The target is the mercuric transport protein periplasmic component from Crenothrix polyspora.

Target sequence: MKNIIFLLLLTQSGFLFAAEQSVVLSIPGMDCPVCPITIKKSLQKVAGVKSVDVSYESKTAAVTFDDQLSGLPDLLKATENVGYSSNLQDGKK

Starting binder sequence: SSSSSAAAAREFAKIKAAIDRLVPVLKDGSDDDIEEARRALEEAGEKSGQPEEYRELFREFVRRIRS

None of these binders has been made or assayed, and all structures and effects on binding are predictions.

## Design 1: L22Y/L26W

L22Y/L26W comes out behind the starting binder in the prediction. In the binder's first helix, L22 packs against target I37 and T38, and L26 against target K41. Y22 instead meets T38 and Y84, while W26 leaves K41 for I37 and T38, hydrogen bonding to the latter. The backbone hydrogen bond from binder V25 to target K45 disappears, suggesting that the aromatic pair disturbs the helix's seating.

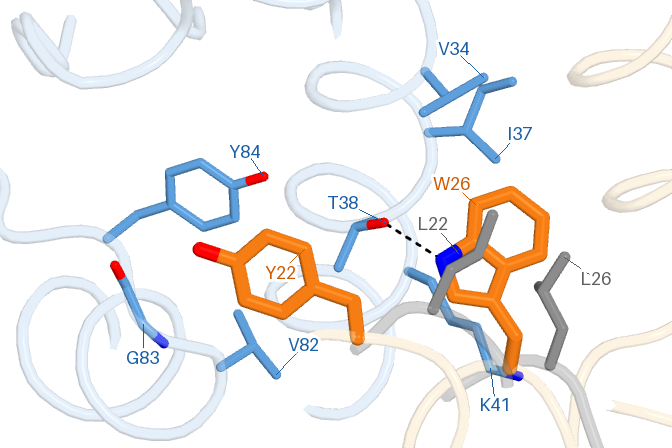
L22Y/L26W near target I37, T38, K41 and Y84, with old side chains in gray, new ones in orange and target residues in blue. Throughout, dashed lines are the polar contacts of just the one model drawn; the description keeps to bonds found in a majority of the models.

## Design 2: L22N/E36D

Predicted binding is reduced by L22N/E36D. N22 trades leucine's packing on target I37 and T38 for contact with V34 and hydrogen bonds to T38 and Y84. In the second helix, the shorter D36 still touches target I37 but loses the salt bridge to K40. Binder K14 also lets go of target D31, and the bond to target K45 is lost. The new polar contacts apparently fail to repay these losses.

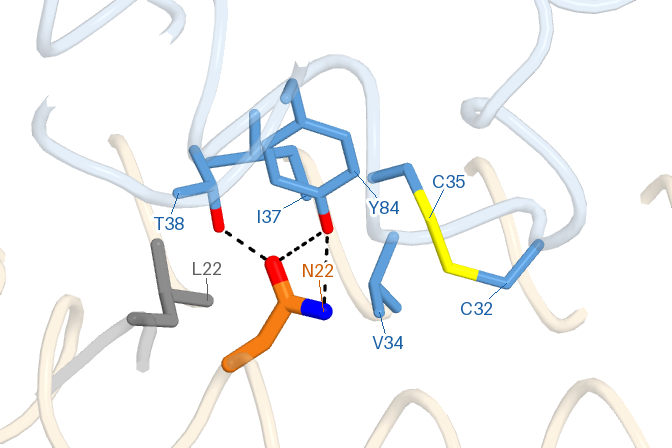
L22N beside target V34, I37, T38 and Y84.

## Design 3: A18L

A18L is predicted to be deleterious. This first-helix alanine only grazes target C32, V34, T38 and Y84, whereas leucine packs on C32 and V34. However, binder K14 stops packing on target D31, and binder V25 loses its contacts with target K45 and V82. Losses on both sides suggest that the larger side chain props the helix away from the target.

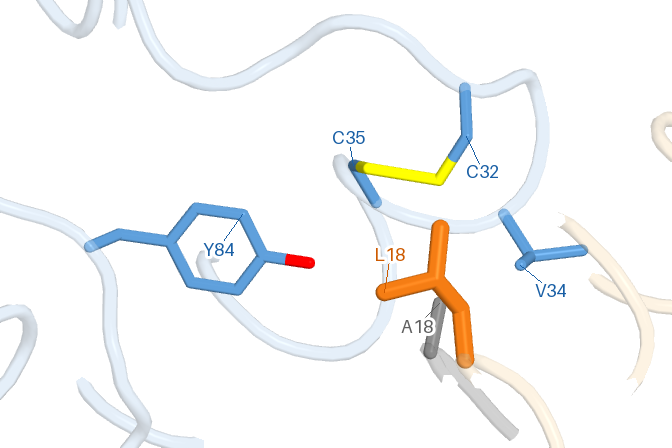
A18L among target C32, V34, C35 and Y84.

## Design 4: I15F/L22I/A40M

By the model, I15F/L22I/A40M is much less likely to bind. In the incumbent, the best design so far, I15 and A40 pack on target P33 from different helices, and L22 rests on target I37 and T38. The variant yields no reliable bound structure. Crowding around P33 is plausible, but there are no new contacts from which to judge it.

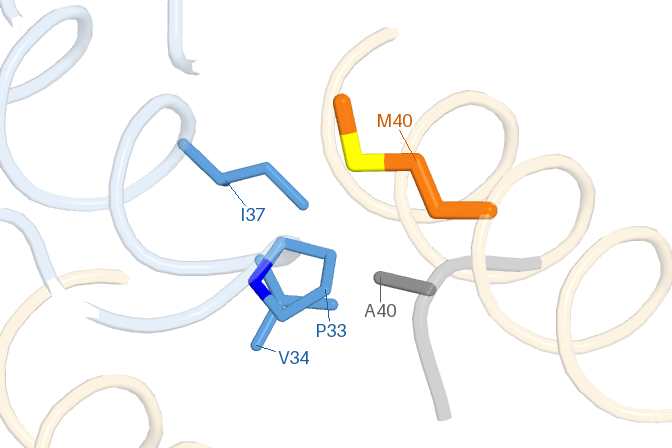
A40M near target P33, V34 and I37.

## Design 5: V25L

V25L comes out ahead in the prediction and becomes the incumbent. Near the end of the first helix, valine packs on target K41 and V82. Leucine gives up V82 but reaches S42 and K45, retaining both K41 and the backbone hydrogen bond to K45. Its extra length probably suits the nonpolar stems of these lysines. Further along, binder K14 and I15 gain packing on target C32, and I15 on V34, although K14 loses its hydrogen bond to the target D31 backbone.

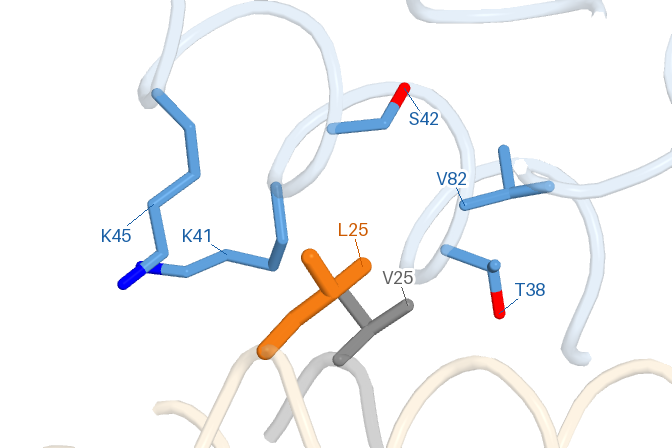
V25L beside target K41, S42, K45 and V82.

## Design 6: I19L/L25F/A44V

With I19L/L25F/A44V, predicted binding is reduced. L19 keeps isoleucine's contact with target V34, and V44 in the second helix closes on target P33, which alanine scarcely reaches. F25 adds target V82 to leucine's partners but loses the backbone bond to K45. Binder I15 also leaves target C32, and A18 leaves V34. The added bulk may shift the first helix, though no replacement is isolated.

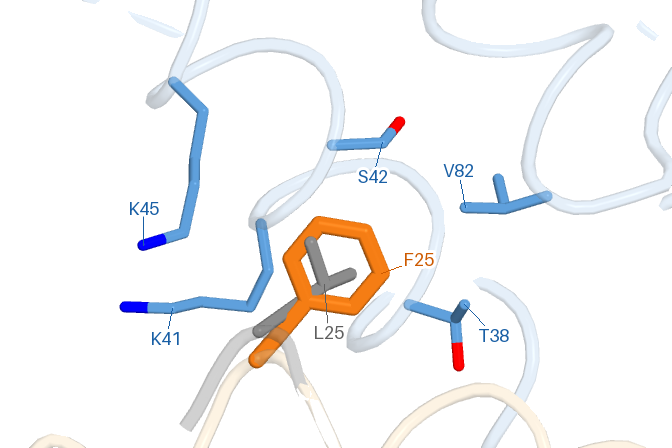
L25F against target K41, S42, K45 and V82.

## Design 7: R21Y/E36P/L41F

R21Y/E36P/L41F falls far behind the incumbent in the prediction. In the first helix, R21 packs on target V82 and hydrogen bonds to its backbone, whereas Y21 lies against T38. P36 loses glutamate's packing on target I37 and its salt bridge to K40, and proline may also distort the second helix. Binder F41 adds target P33 to leucine's contact with V34, but binder K14 and I15 both withdraw from target C32.

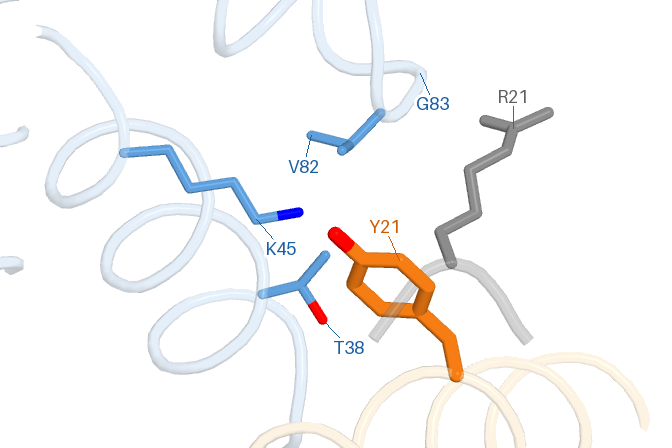
R21Y near target T38, V82 and G83.

## Design 8: I19E

The model makes I19E less likely to bind. Isoleucine at this first-helix position packs on target V34, which glutamate hardly reaches. Binder I15 and A18 lose V34 as well, and I15 loses C32. A carboxylate is a poor partner for valine's methyl groups, so the replacement probably loosens this whole nonpolar cluster.

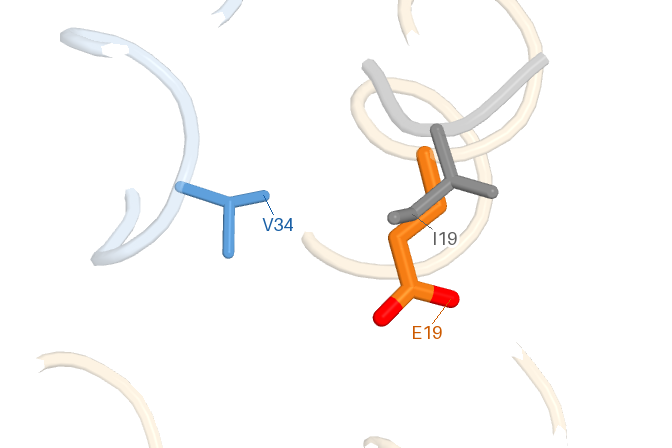
I19E beside target V34.

## Design 9: S3P/I15N/I19L

S3P/I15N/I19L is predicted to be beneficial, and all three replacements pass into the incumbent. Position 3 has no lasting target contact as either residue, and L19 packs on target V34 as isoleucine does. N15 gives up target P33, keeps C32 and V34, and adds a hydrogen bond to the V34 backbone, while binder E11 picks up P33. An amide meeting the backbone at the start of a target helix is a plausible source of the gain, but its share is not measured separately.

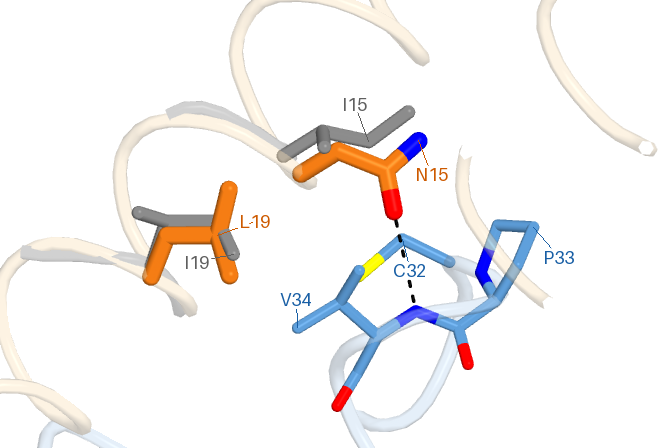
I15N/I19L around target C32, P33 and V34.

## Design 10: N15V/L25V

Predicted binding is sharply reduced with N15V/L25V. V15 cannot form asparagine's side-chain hydrogen bond and touches only target P33, leaving C32 and V34. V25 holds target K41 but loses S42 and K45. Binder R21 gains a hydrogen bond to target Y84, which appears to be little compensation for weakening two separate anchors of the first helix.

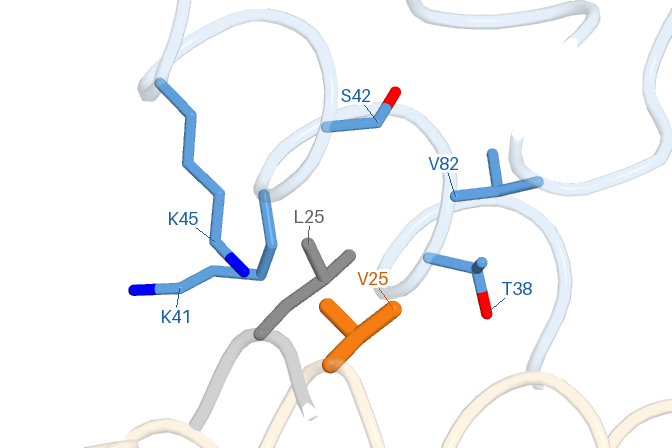
L25V near target K41, S42 and K45.

## Design 11: E11F/A44M

E11F/A44M is predicted to be strongly deleterious. F11, in the first helix, packs on target P33 just as glutamate does, and M44 packs on the same proline, which alanine only brushes. Two large side chains might compete for room there, but the contacts do not explain so large a decline.

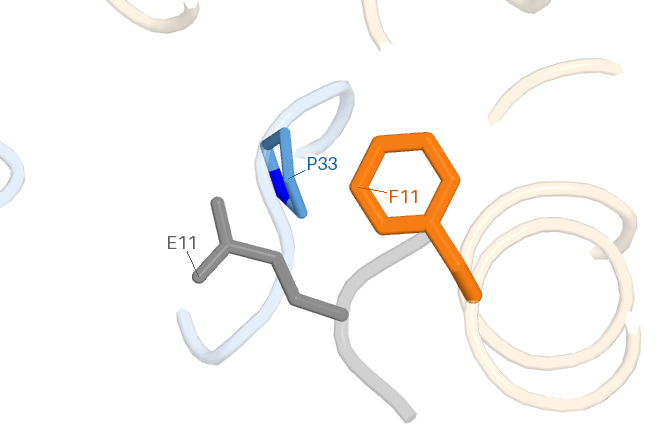
E11F beside target P33, with the old binder superimposed on the new pose.

## Design 12: R21K

R21K leaves predicted binding essentially unchanged, and the incumbent keeps its arginine. Both side chains pack on target V82. Each is long, flexible and positively charged, so this contact seems not to need arginine's guanidinium group.

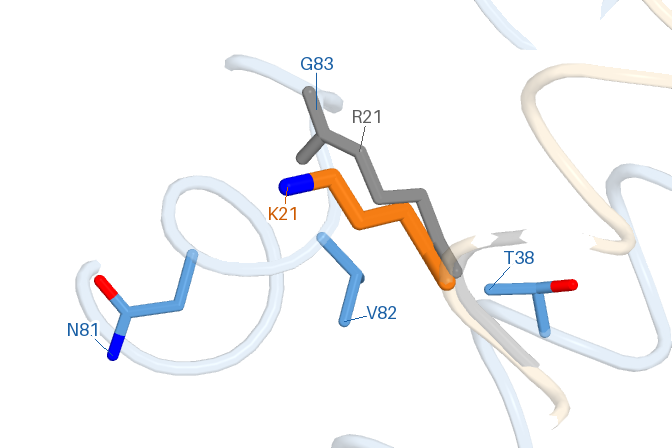
R21K near target N81, V82 and G83.

## Design 13: N15A/L19A

The prediction puts N15A/L19A far behind. A15 touches target P33 but loses asparagine's packing on C32 and V34 and its bond to the V34 backbone. A19 is almost out of reach of V34. Binder E11, K14 and L25 also lose target P33, C32 and S42, respectively. Shortening both side chains presumably removes much of the grip around V34.

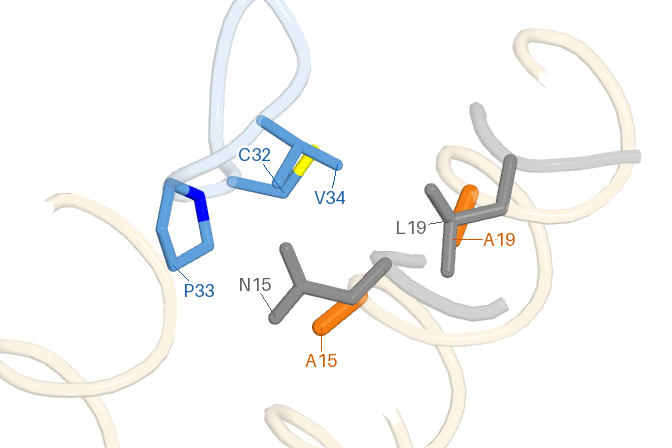
N15A/L19A facing target C32, P33 and V34.

## Design 14: E11M/I65V

Predicted binding is improved by E11M/I65V, which becomes the incumbent. E11 packs on target P33, whereas M11 packs on C32. Flexible, nonpolar methionine suits a cysteine neighbour, and it removes a negative charge near target D31. Position 65, in the third helix, stays off the interface as either residue. M11 is therefore the likelier contributor, although an indirect effect of V65 remains possible.

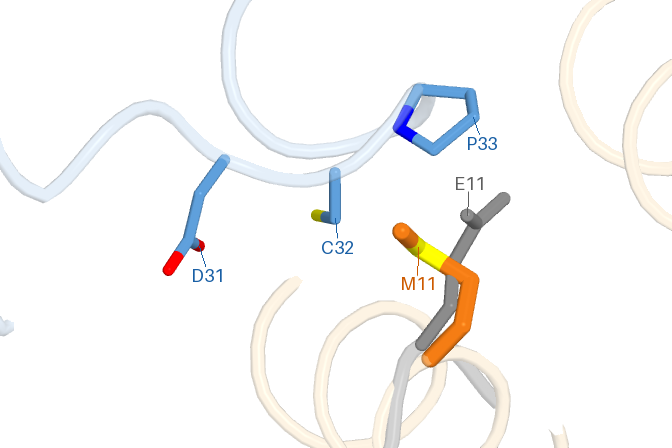
E11M beside target D31, C32 and P33.

## Design 15: R21P/D33V/L41E

R21P/D33V/L41E is far less likely to bind, according to the model. P21 keeps target V82 and exchanges G83 for T38, but places a proline within the first helix. In the second helix, V33 loses aspartate's salt bridges to target K40 and K41 and makes only marginal contact. Binder E41 still touches target V34, now setting a charge where leucine offers a nonpolar surface. Any of these could contribute.

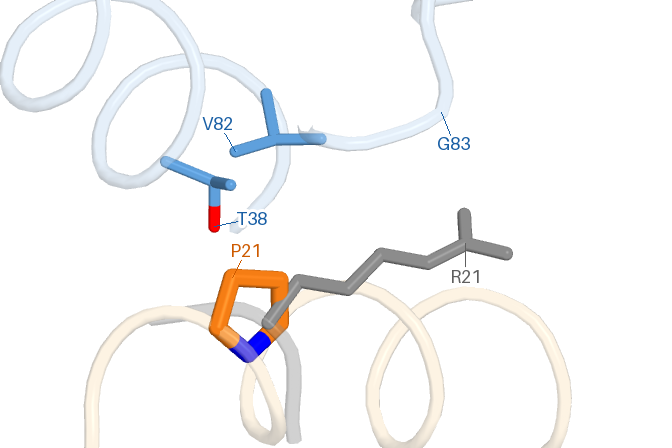
R21P near target T38, V82 and G83.

## Design 16: L22A/L25V

L22A/L25V greatly reduces predicted binding. In the incumbent, L22 spans target I37, T38 and K41, of which A22 retains only T38. V25 still packs on target K41 and K45 but loses S42 and the backbone bond to K45. Binder R21 gains target Y84, while K14 and N15 lose C32. The smaller side chains probably leave the target helix poorly covered.

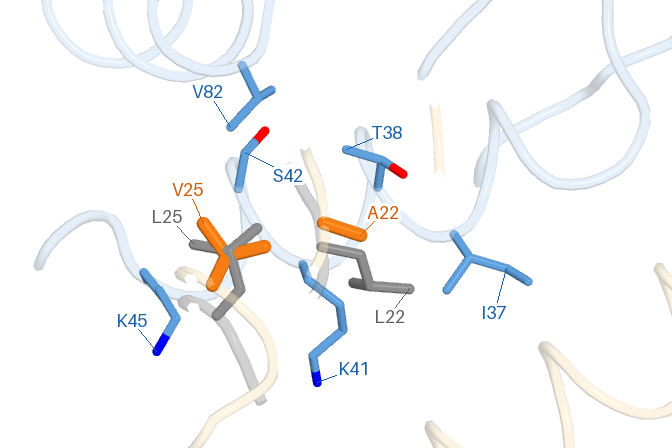
L22A/L25V along target I37, T38, K41, S42 and K45.

## Design 17: R21K/L41V

R21K/L41V is predicted to be about neutral and is not carried forward. K21 keeps target V82 but drops arginine's contact with G83. Binder V41 largely withdraws from target V34, while binder A40 gains V34 and A44 gains P33. These neighbours may make up for the shorter side chain.

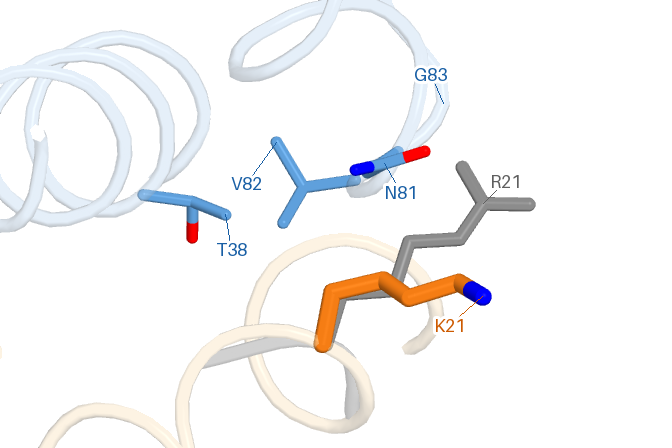
R21K beside target V82 and G83.

## Design 18: N15H/L25Y/A40G

N15H/L25Y/A40G comes out well behind in the prediction. H15 adds target P33 to asparagine's partners, and Y25 adds target V82 to leucine's, yet the hydrogen bonds to target V34 and K45 both vanish. G40 loses most of alanine's contact with target P33 and may weaken the second helix. Binder K14 and A18 also lose target C32 and V34, respectively. Broader contact by the rings seems no substitute for the earlier fit.

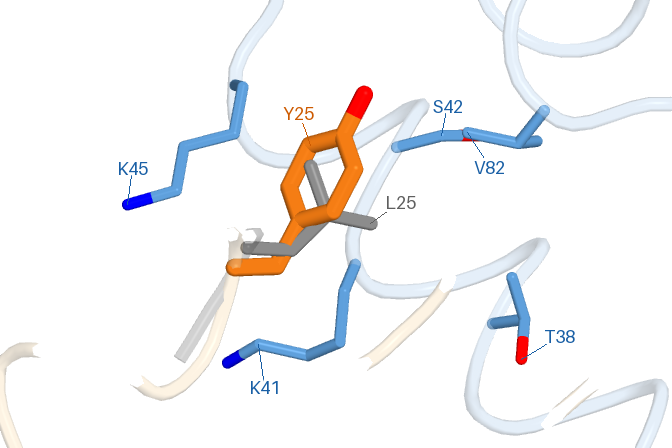
L25Y against target K41, S42, K45 and V82.

## The resulting binder

The best binder is design 14, carrying S3P/E11M/I15N/I19L/V25L/I65V. It comes out far ahead of the start in the prediction, with a confidently modelled interface.

Final binder sequence: SSPSSAAAARMFAKNKAALDRLVPLLKDGSDDDIEEARRALEEAGEKSGQPEEYRELFREFVRRVRS

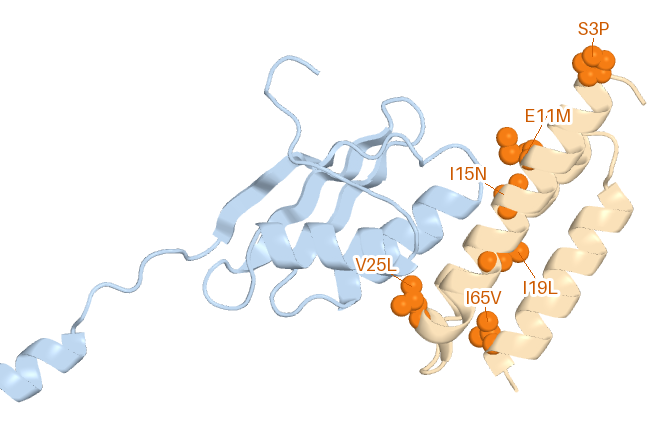
The final complex, with the target in pale blue, the binder in pale orange and side chains that differ from the start as orange spheres.

## What the target favors

The predictions favor a first helix anchored at two sites. Around target C32 and V34, they favor methionine at binder position 11, asparagine at 15 for its hydrogen bond to the target backbone, and leucine or isoleucine at 19. A small alanine at 18 fits against target V34 and C35, with a backbone hydrogen bond to T38. Along target I37 to K45, they favor leucines at binder positions 22, 25 and 26. Only positions 18, 19, 21 and 25 were varied alone, so the other preferences rest on combined replacements.

Charged residues complete the modelled interface. Binder K14 pairs with target D31, binder D28 with target K45, binder D33 with target K40 and K41, and binder E36 with target K40. Arginine and lysine serve about equally at position 21, and binder position 41 appears to tolerate valine in place of leucine.

The predictions disfavor leucine at 18, glutamate at 19 and a return to valine at 25. Designs also fall behind when they carry aromatic rings at 11, 15, 22, 25 or 26, larger residues at 40 or 44, prolines within the contacting helices, or lose the salt bridges to the target's lysines. Throughout, the model favors side chains that fill the available space while preserving the hydrogen bonds to target V34 and K45.